A nanobody against the helical face of a bAvd-like protein

The surface that the binder covers is a helical face of a bAvd-like domain-containing protein from Gammaproteobacteria, where charged side chains and histidines surround a small nonpolar patch. The binder is a nanobody of 113 residues. All structures and outcomes described here come from a structural model, and are plausible predictions that no experiment has checked.

Target sequence: MSSKAERHFDARQSLAIIDRYDEAAGYIYQRVQQSPKRHGRYRDKLLDAVLAVPGLLYAAAKSGQVSRLYVADAALAELRWLLRFAAHKDRRIISHHQQTHAEVLLAEVGKMLGEWIKKKTAR

Starting nanobody: QVQLQESGGGLVQPGGSLRLSCAASGTTVSSSIMGWYRQAPGKERELVASILETGQTLYAESVEGRFTISRDNVKNTLYLQMNSLKPEDTAMYYCRDFLSNSWGQGTQVTVSS

Modelled complex:
């Protein structure tokens, strides 16, 4: 793939993933904002994790570096863990139904990121 | 173009069963994350069940053990088997293909005595 074609491919991938991520992020943002204020430090951590993902995807696309795709993938894994933490029965910062829905939305995002990684690493 | 068409809804008594179908074209259900949502009057649309491209299934707590999501790759069709139906399951049920972000038009399920 030529350098110009590679830049176009990476740009298209990042835009497609970010477009889909918007639904996941919006869903998570709204539900977390409704959580009790006593969870403020956790809420801030979760929201930071949610909002960091697009920048990581843009950085991967702009650099063309597969290592930055793995950084984005790790950020998604952390976000999934934070959601499970929030849904735990002892905390119930979000409901199990809300966590399940967010997980499905993030699974599509993760699938798209995985396909991007595969294409960048195919030999 | 992705098209999803649900069928199989209807009126059923509490404790009854229904099987919903979602015929898909323009997408391959076996390689997509697919799901069923429902919307009762005056409520937000909610996820009921999902099947990931890996075959893993996820369910809303309110339907776990009663509903089963499955797919038929030959017919390119998604299913929702609904057993032990309750009045609170009354809703319009929608099929969704997450890959294309496409929705069907819905099929009504009504559970009443």
């Amino acid at each position: 793939m030529s350098s110009k074609a590679e830049r176009h491919f990476d740009a298209r991938q990042s835009l497609a993933i970010i477009d889909r991520y918007d639904e996941a992020a919006g869903y998570i943002y709204q539900r977390v904002q409704q959580s009790p204020k006593r969870h403020g430090r956790y809420r801030d951590k979760l929201l930071d994790a949610v909002l960091a993902v697009p920048g990581l995807l843009y950085a991967a696309a702009k650099s063309g570096q597969v290592s930055r795709l793995y950084v984005a993938d790790a950020a998604l894994a952390e976000l999934r863990w934070l959601l499970r933490f929030a849904a735990h029965k002892d905390r119930r910062i979000i409901s199990h139904h809300q966590q399940t829905h967010a997980e499905v939305l993030l699974a599509e995002v993760g699938k798209m990121l995985g396909e991007w990684i595969k294409k960048k690493t195919a030999r | 173009q992705v098209q999803l068409q649900e069928s199989g809804g209807g009126l059923v008594q509490p404790g009854g069963s229904l099987r919903l179908s979602c015929a898909a074209s323009g997408t391959t259900v076996s390689s997509s994350i697919m799901g069923w949502y429902r919307q009762a009057p005056g409520k937000e649309r909610e996820l009921v069940a999902s099947i990931l491209e890996t075959g893993q299934t996820l369910y809303a707590e309110s339907v776990e053990g009663r509903f089963t999501i499955s797919r038929d790759n030959v017919k390119n069709t998604l299913y929702l088997q609904m057993n032990s139906l309750k009045p609170e399951d009354t809703a319009m049920y929608y099929c969704r293909d997450f890959l294309s972000n496409s929705w069907g038009q819905g099929t009504q399920v009504t559970v009443s005595s």

Residues are numbered sequentially along each chain, not by an antibody convention. Initially, the nanobody's framework residues Y37, E44, L47 and A60 meet the target's R31, H97, H101 and V104. CDR1 and CDR2 cover target V104, A107, E108 and K111, while CDR3 spans from that region to target R20 and E23. Every mutation is in the nanobody, and each mutant is made from and compared with the incumbent, the best design so far.

The first mutant carries F98R in CDR3, where the phenylalanine rests against target V104 and E108 and its backbone hydrogen-bonds to target R20. Predicted binding is much weaker, and the model cannot place the mutant reliably. Arginine probably covers the valine poorly and brings positive charge close to R20.

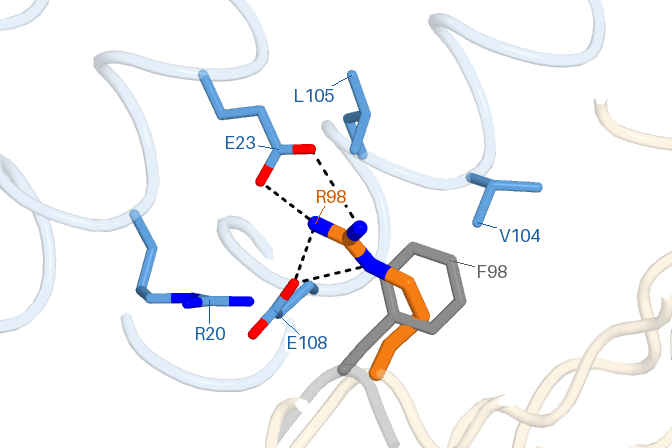
F98R with target R20, E23, V104, L105 and E108, showing the old side chain in gray, the new one in orange and target residues in blue. The close-ups each come from a single predicted structure, whose polar contacts are dashed; some don't hold up in repeat predictions, and the text doesn't count them.

S31T in CDR1 is paired with E53N in CDR2. Both original residues meet target K111, S31 through a backbone hydrogen bond and E53 by lying against it. The pair greatly weakens predicted binding and leaves the binding position uncertain. Losing a negative charge beside the lysine may matter, although the threonine could also be responsible.

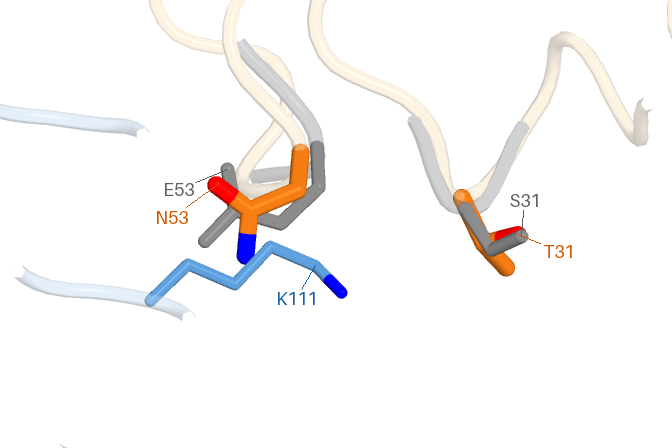
S31T and E53N with target K111.

The next mutant combines S32A, at a CDR1 serine that only grazes target K111, with F98D, at the ring covering target V104 and E108. Predicted binding is far weaker, with no dependable arrangement of the complex. Aspartate would remove nonpolar cover and set one acid beside another, though its effect is not separated from that of S32A.

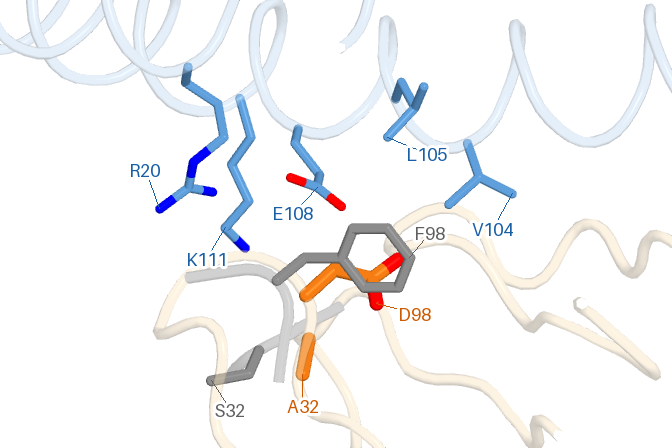
S32A and F98D with target R20, V104, L105, E108 and K111.

I33K replaces the CDR1 isoleucine that sits against target A107 and E108. Here predicted binding weakens sharply, and no clear binding mode emerges. Although lysine could in principle pair with E108, a long, charged side chain may fit badly against the helix.

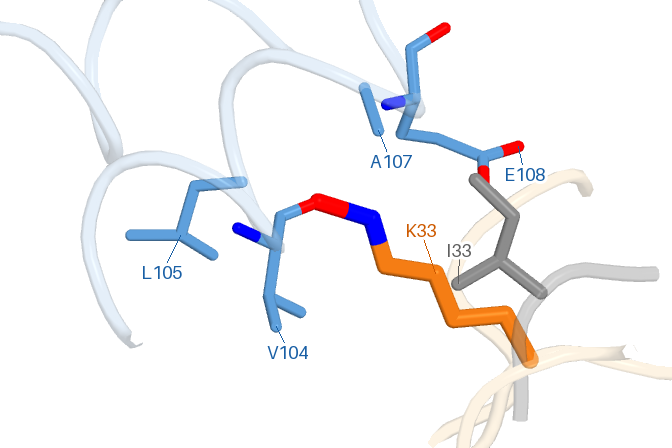
I33K with target V104, L105, A107 and E108.

In CDR2, L52I changes a leucine that brushes target A107, and E53Q changes the glutamate lying along target K111. Together they make predicted binding much weaker and the placement unreliable. Neutralizing position 53 is again a possible cause, as is the branch that isoleucine adds near the backbone.

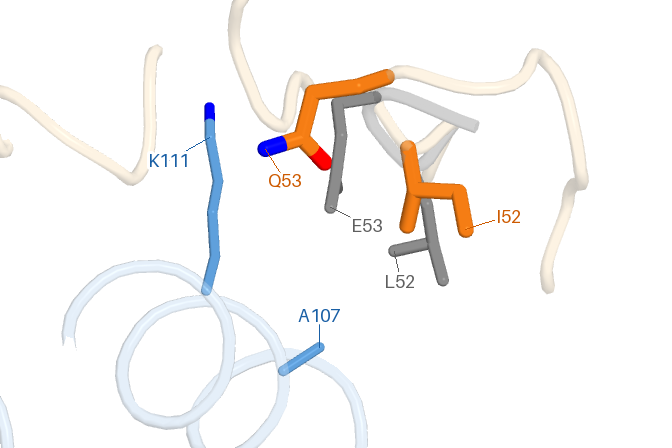
L52I and E53Q, laid onto the earlier design's pose, with target A107 and K111.

I33V shortens the side chain against target A107 and E108 by one carbon. Predicted binding is stronger, and this mutant becomes the incumbent. Valine keeps both contacts and adds a backbone hydrogen bond to E108, while binder L52 settles onto A107. In CDR3, L99 exchanges its hydrogen bond to target R20 for contact with E108, and R96 comes near the like-charged R20. The smaller residue may let the loops sit closer to the helix.

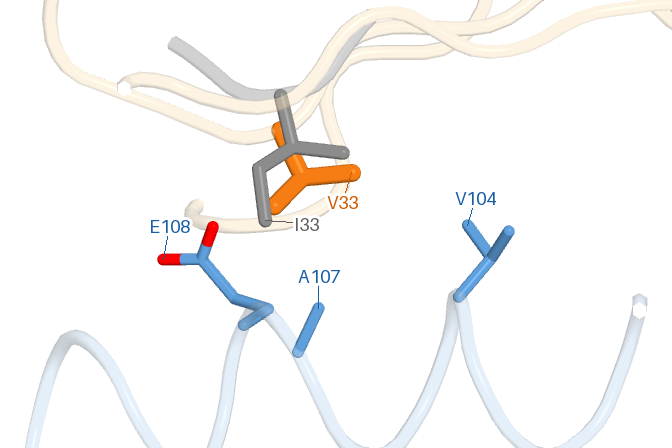
I33V with target V104, A107 and E108.

F98L and N101R both alter CDR3, where F98 now covers target V104, L105 and E108, and N101 leans on target R20. Predicted binding is essentially unchanged, so the incumbent stays. Leucine preserves the ring's contacts, suggesting that aromaticity is dispensable. The arginine forms a salt bridge with target D19 but also lies near R20, and attraction and repulsion may cancel.

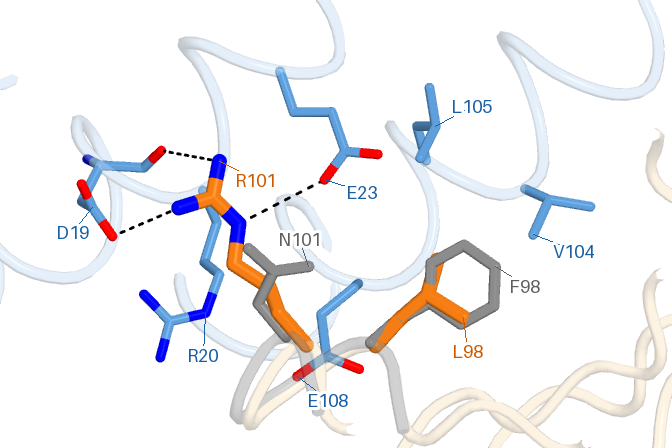
F98L and N101R with target D19, R20, E23, V104, L105 and E108.

E53D shortens the acid that rests on target K111. The result is weaker predicted binding. Aspartate still touches the lysine, but binder V33 loses its contact with target A107 and its hydrogen bond to E108. The shorter reach perhaps shifts the neighbouring loop.

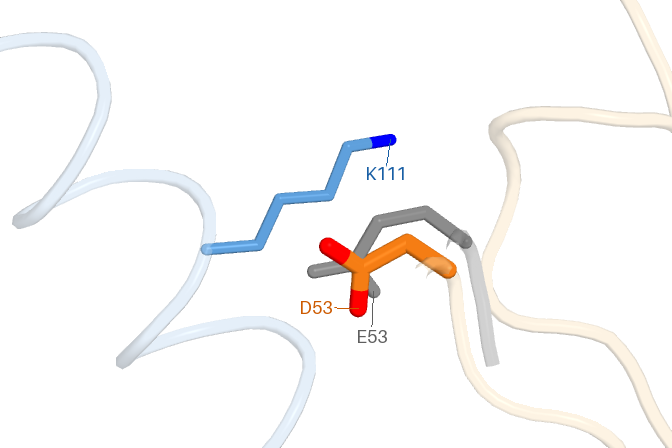
E53D with target K111.

Q56K changes a CDR2 residue with no lasting target contact, and the accompanying L99G removes a CDR3 side chain that lies on target E108 and M112. This mutant has stronger predicted binding and takes over as incumbent. K56 also makes no persistent contact, and G99 only skims target R20 and E108, so the contacts do not explain the gain. Glycine might relax the loop, but neither mutation is tested alone.

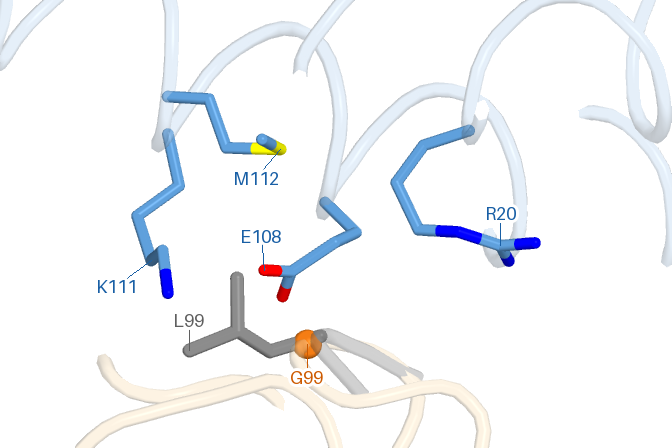
L99G with target R20, E108, K111 and M112.

E53Q returns, now with R96N in CDR3. E53 lies along target K111, while R96 forms a salt bridge with target E23 and sits near R20. Predicted binding becomes much weaker, and the model settles on no trustworthy complex. Each mutation removes a charge that complements a target residue, and either loss could be enough.

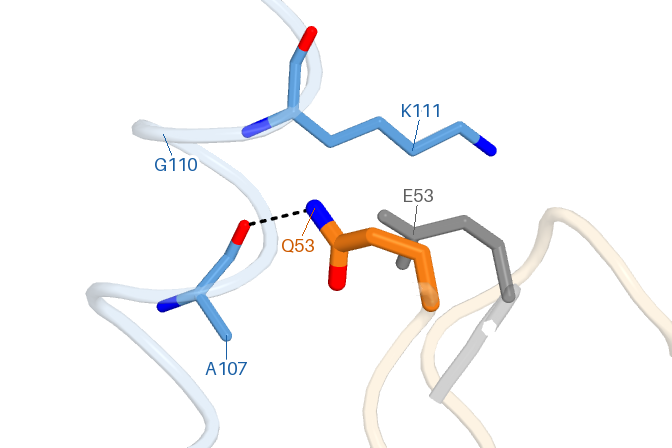
E53Q with target A107, G110 and K111.

F98I replaces the ring over target V104, L105 and E108, while G99L restores leucine where glycine lightly meets target R20 and E108. The combination is predicted to bind far more weakly and cannot be positioned with confidence. Earlier incumbents accommodate L99, so the difficulty may lie in the shape of isoleucine or in the two side chains together.

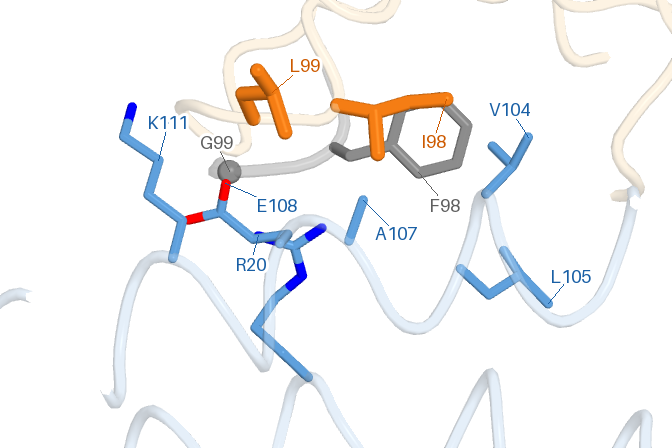
F98I and G99L with target R20, V104, L105, A107, E108 and K111.

V33R replaces the valine that touches target A107 and E108 and hydrogen-bonds to the latter through its backbone. Much weaker predicted binding follows. Arginine does form a salt bridge with E108, but binder S31 loses its hydrogen bond to target K111, and binder L47 and S50 leave target V104. As with lysine, the long side chain probably disturbs the fit more than its charge helps.

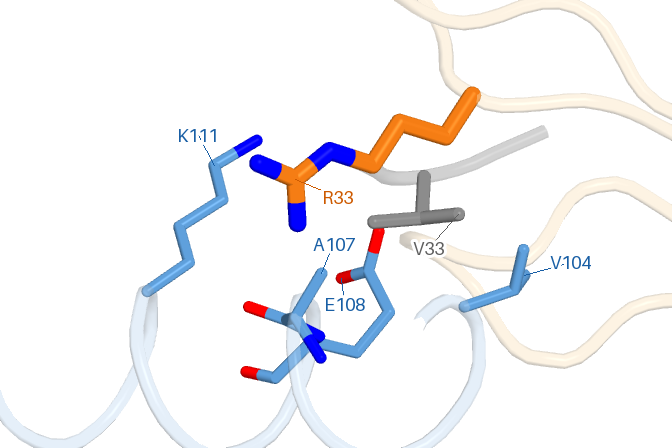
V33R with target V104, A107, E108 and K111.

S50I in CDR2 and F98N in CDR3 change two residues that share target V104, with F98 also covering L105 and E108. Predicted binding is far weaker, and the nanobody's location is poorly defined. Isoleucine may crowd the valine, or asparagine may be too polar for the patch.

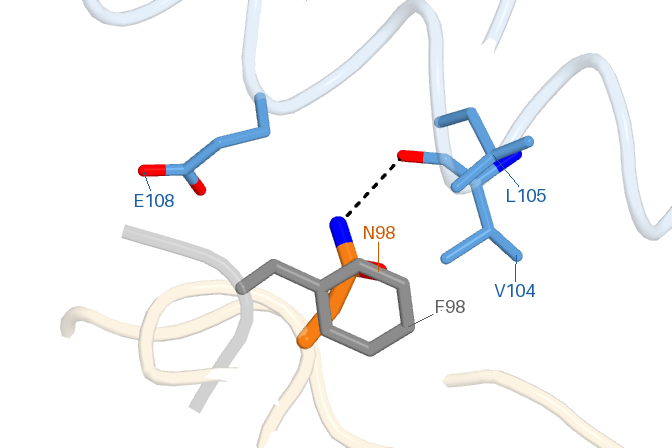
F98N with target V104, L105 and E108.

S50A and F98V alter the same two residues over target V104. Predicted binding is stronger, making this the new incumbent. A50 stays on V104, while V98 gives up V104 and L105, keeps E108 and hydrogen-bonds through its backbone to target R20. Binder E44 gains a salt bridge with target R31, L47 leaves V104 and reaches T100, and V33 loses its A107 contact and its hydrogen bond to E108. The smaller nonpolar pair seems to reseat the interface, though neither mutation can be credited separately.

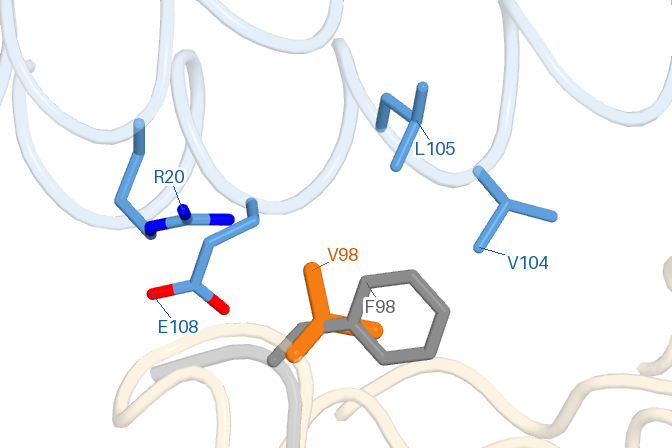
F98V with target R20, V104, L105 and E108.

E53D is now combined with L58F, changing the CDR2 residues that lie on target K111 and on target E103 and V104, respectively. Predicted binding stays about the same, and the incumbent is retained. D53 keeps K111, F58 covers target T100 and V104, and binder E61 reaches target H96 as L47 leaves T100. Since E53D alone weakens predicted binding in an earlier design, either the ring compensates or the new background tolerates the shorter acid.

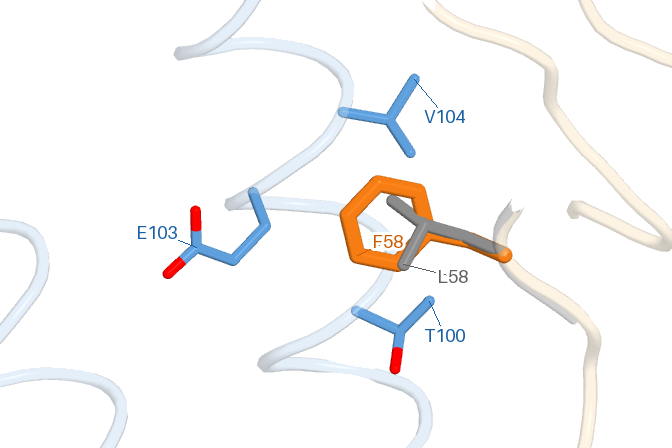
L58F with target T100, E103 and V104.

In CDR1, S32E replaces a serine in glancing contact with target K111, and V33H replaces the valine on target E108. This mutant shows much weaker predicted binding. E32 forms a salt bridge with K111 but approaches the like-charged E108. H33 touches A107, E108 and K111 and hydrogen-bonds to the backbone of A107, while binder L58 leaves target V104 and N101 leaves target R20. Repulsion or added bulk plausibly outweighs the new bonds.

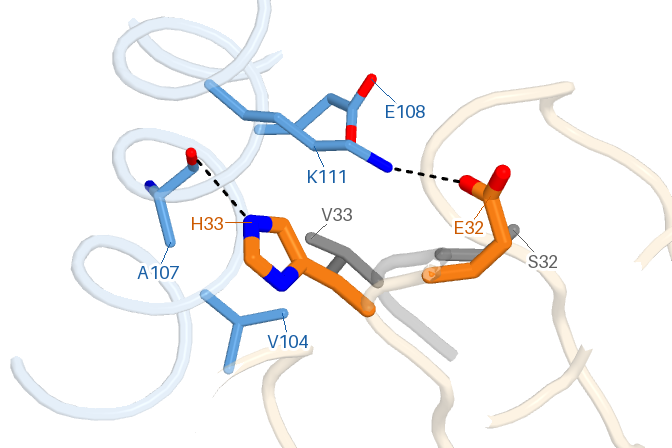
S32E and V33H with target V104, A107, E108 and K111.

V33I restores the original isoleucine in place of the valine on target E108. Predicted binding changes little, and the incumbent stands. Isoleucine additionally touches target A107 and K111, but binder L58 loses V104. Valine's earlier advantage thus appears to depend on its surroundings, perhaps on the backbone hydrogen bond that it no longer makes.

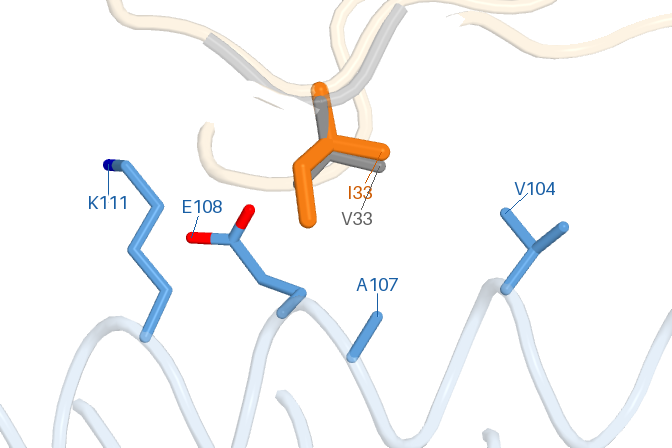
V33I with target V104, A107, E108 and K111.

The best design overall carries I33V, S50A, Q56K, F98V and L99G. Its predicted binding is much stronger than that of the starting nanobody, and its interface is modelled with confidence.

Final nanobody: QVQLQESGGGLVQPGGSLRLSCAASGTTVSSSVMGWYRQAPGKERELVAAILETGKTLYAESVEGRFTISRDNVKNTLYLQMNSLKPEDTAMYYCRDVGSNSWGQGTQVTVSS

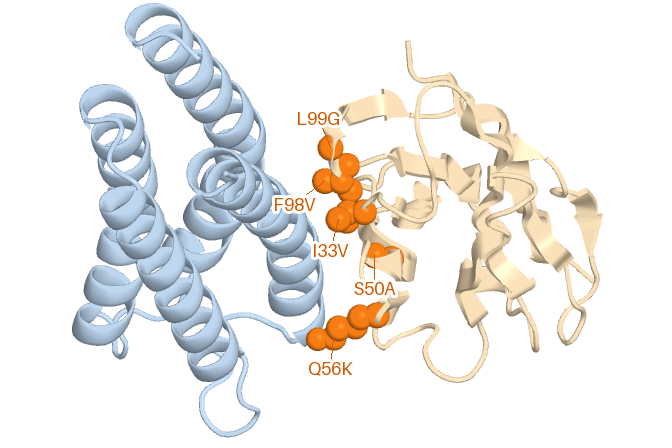
The whole final complex, with the target in pale blue, the binder in pale orange and side chains that differ from the start as orange spheres.

For this target, the predictions favor compact nonpolar side chains at the centre of the interface. Binder position 33 suits valine or isoleucine against target E108. Alanine at 50, over target V104, does well together with valine at 98, where phenylalanine and leucine are also accommodated. Binder L52 and L58 add cover over target A107 and V104, and glycine at 99 is favored in the company of K56.

Around this centre, the predictions favor keeping an acid at binder position 53, preferably glutamate, beside target K111, and the salt bridges from binder R96 to target E23 and binder E44 to target R31. Binder Y37 hydrogen-bonds to target H101, and the backbones of binder S31, L47 and V98 bond to target K111, H97 and R20, respectively. Positions 37, 44 and 47 are never varied, so their importance is inferred from contacts alone.

The predictions disfavor long basic residues at 33 and arginine at 98. They also disfavor, though only in paired mutations, histidine at 33 with glutamate at 32, a neutral amide at 53, isoleucine at 50, and aspartate, asparagine or isoleucine at 98. On this surface, a new salt bridge appears to be worth little if it displaces the close fit around target V104.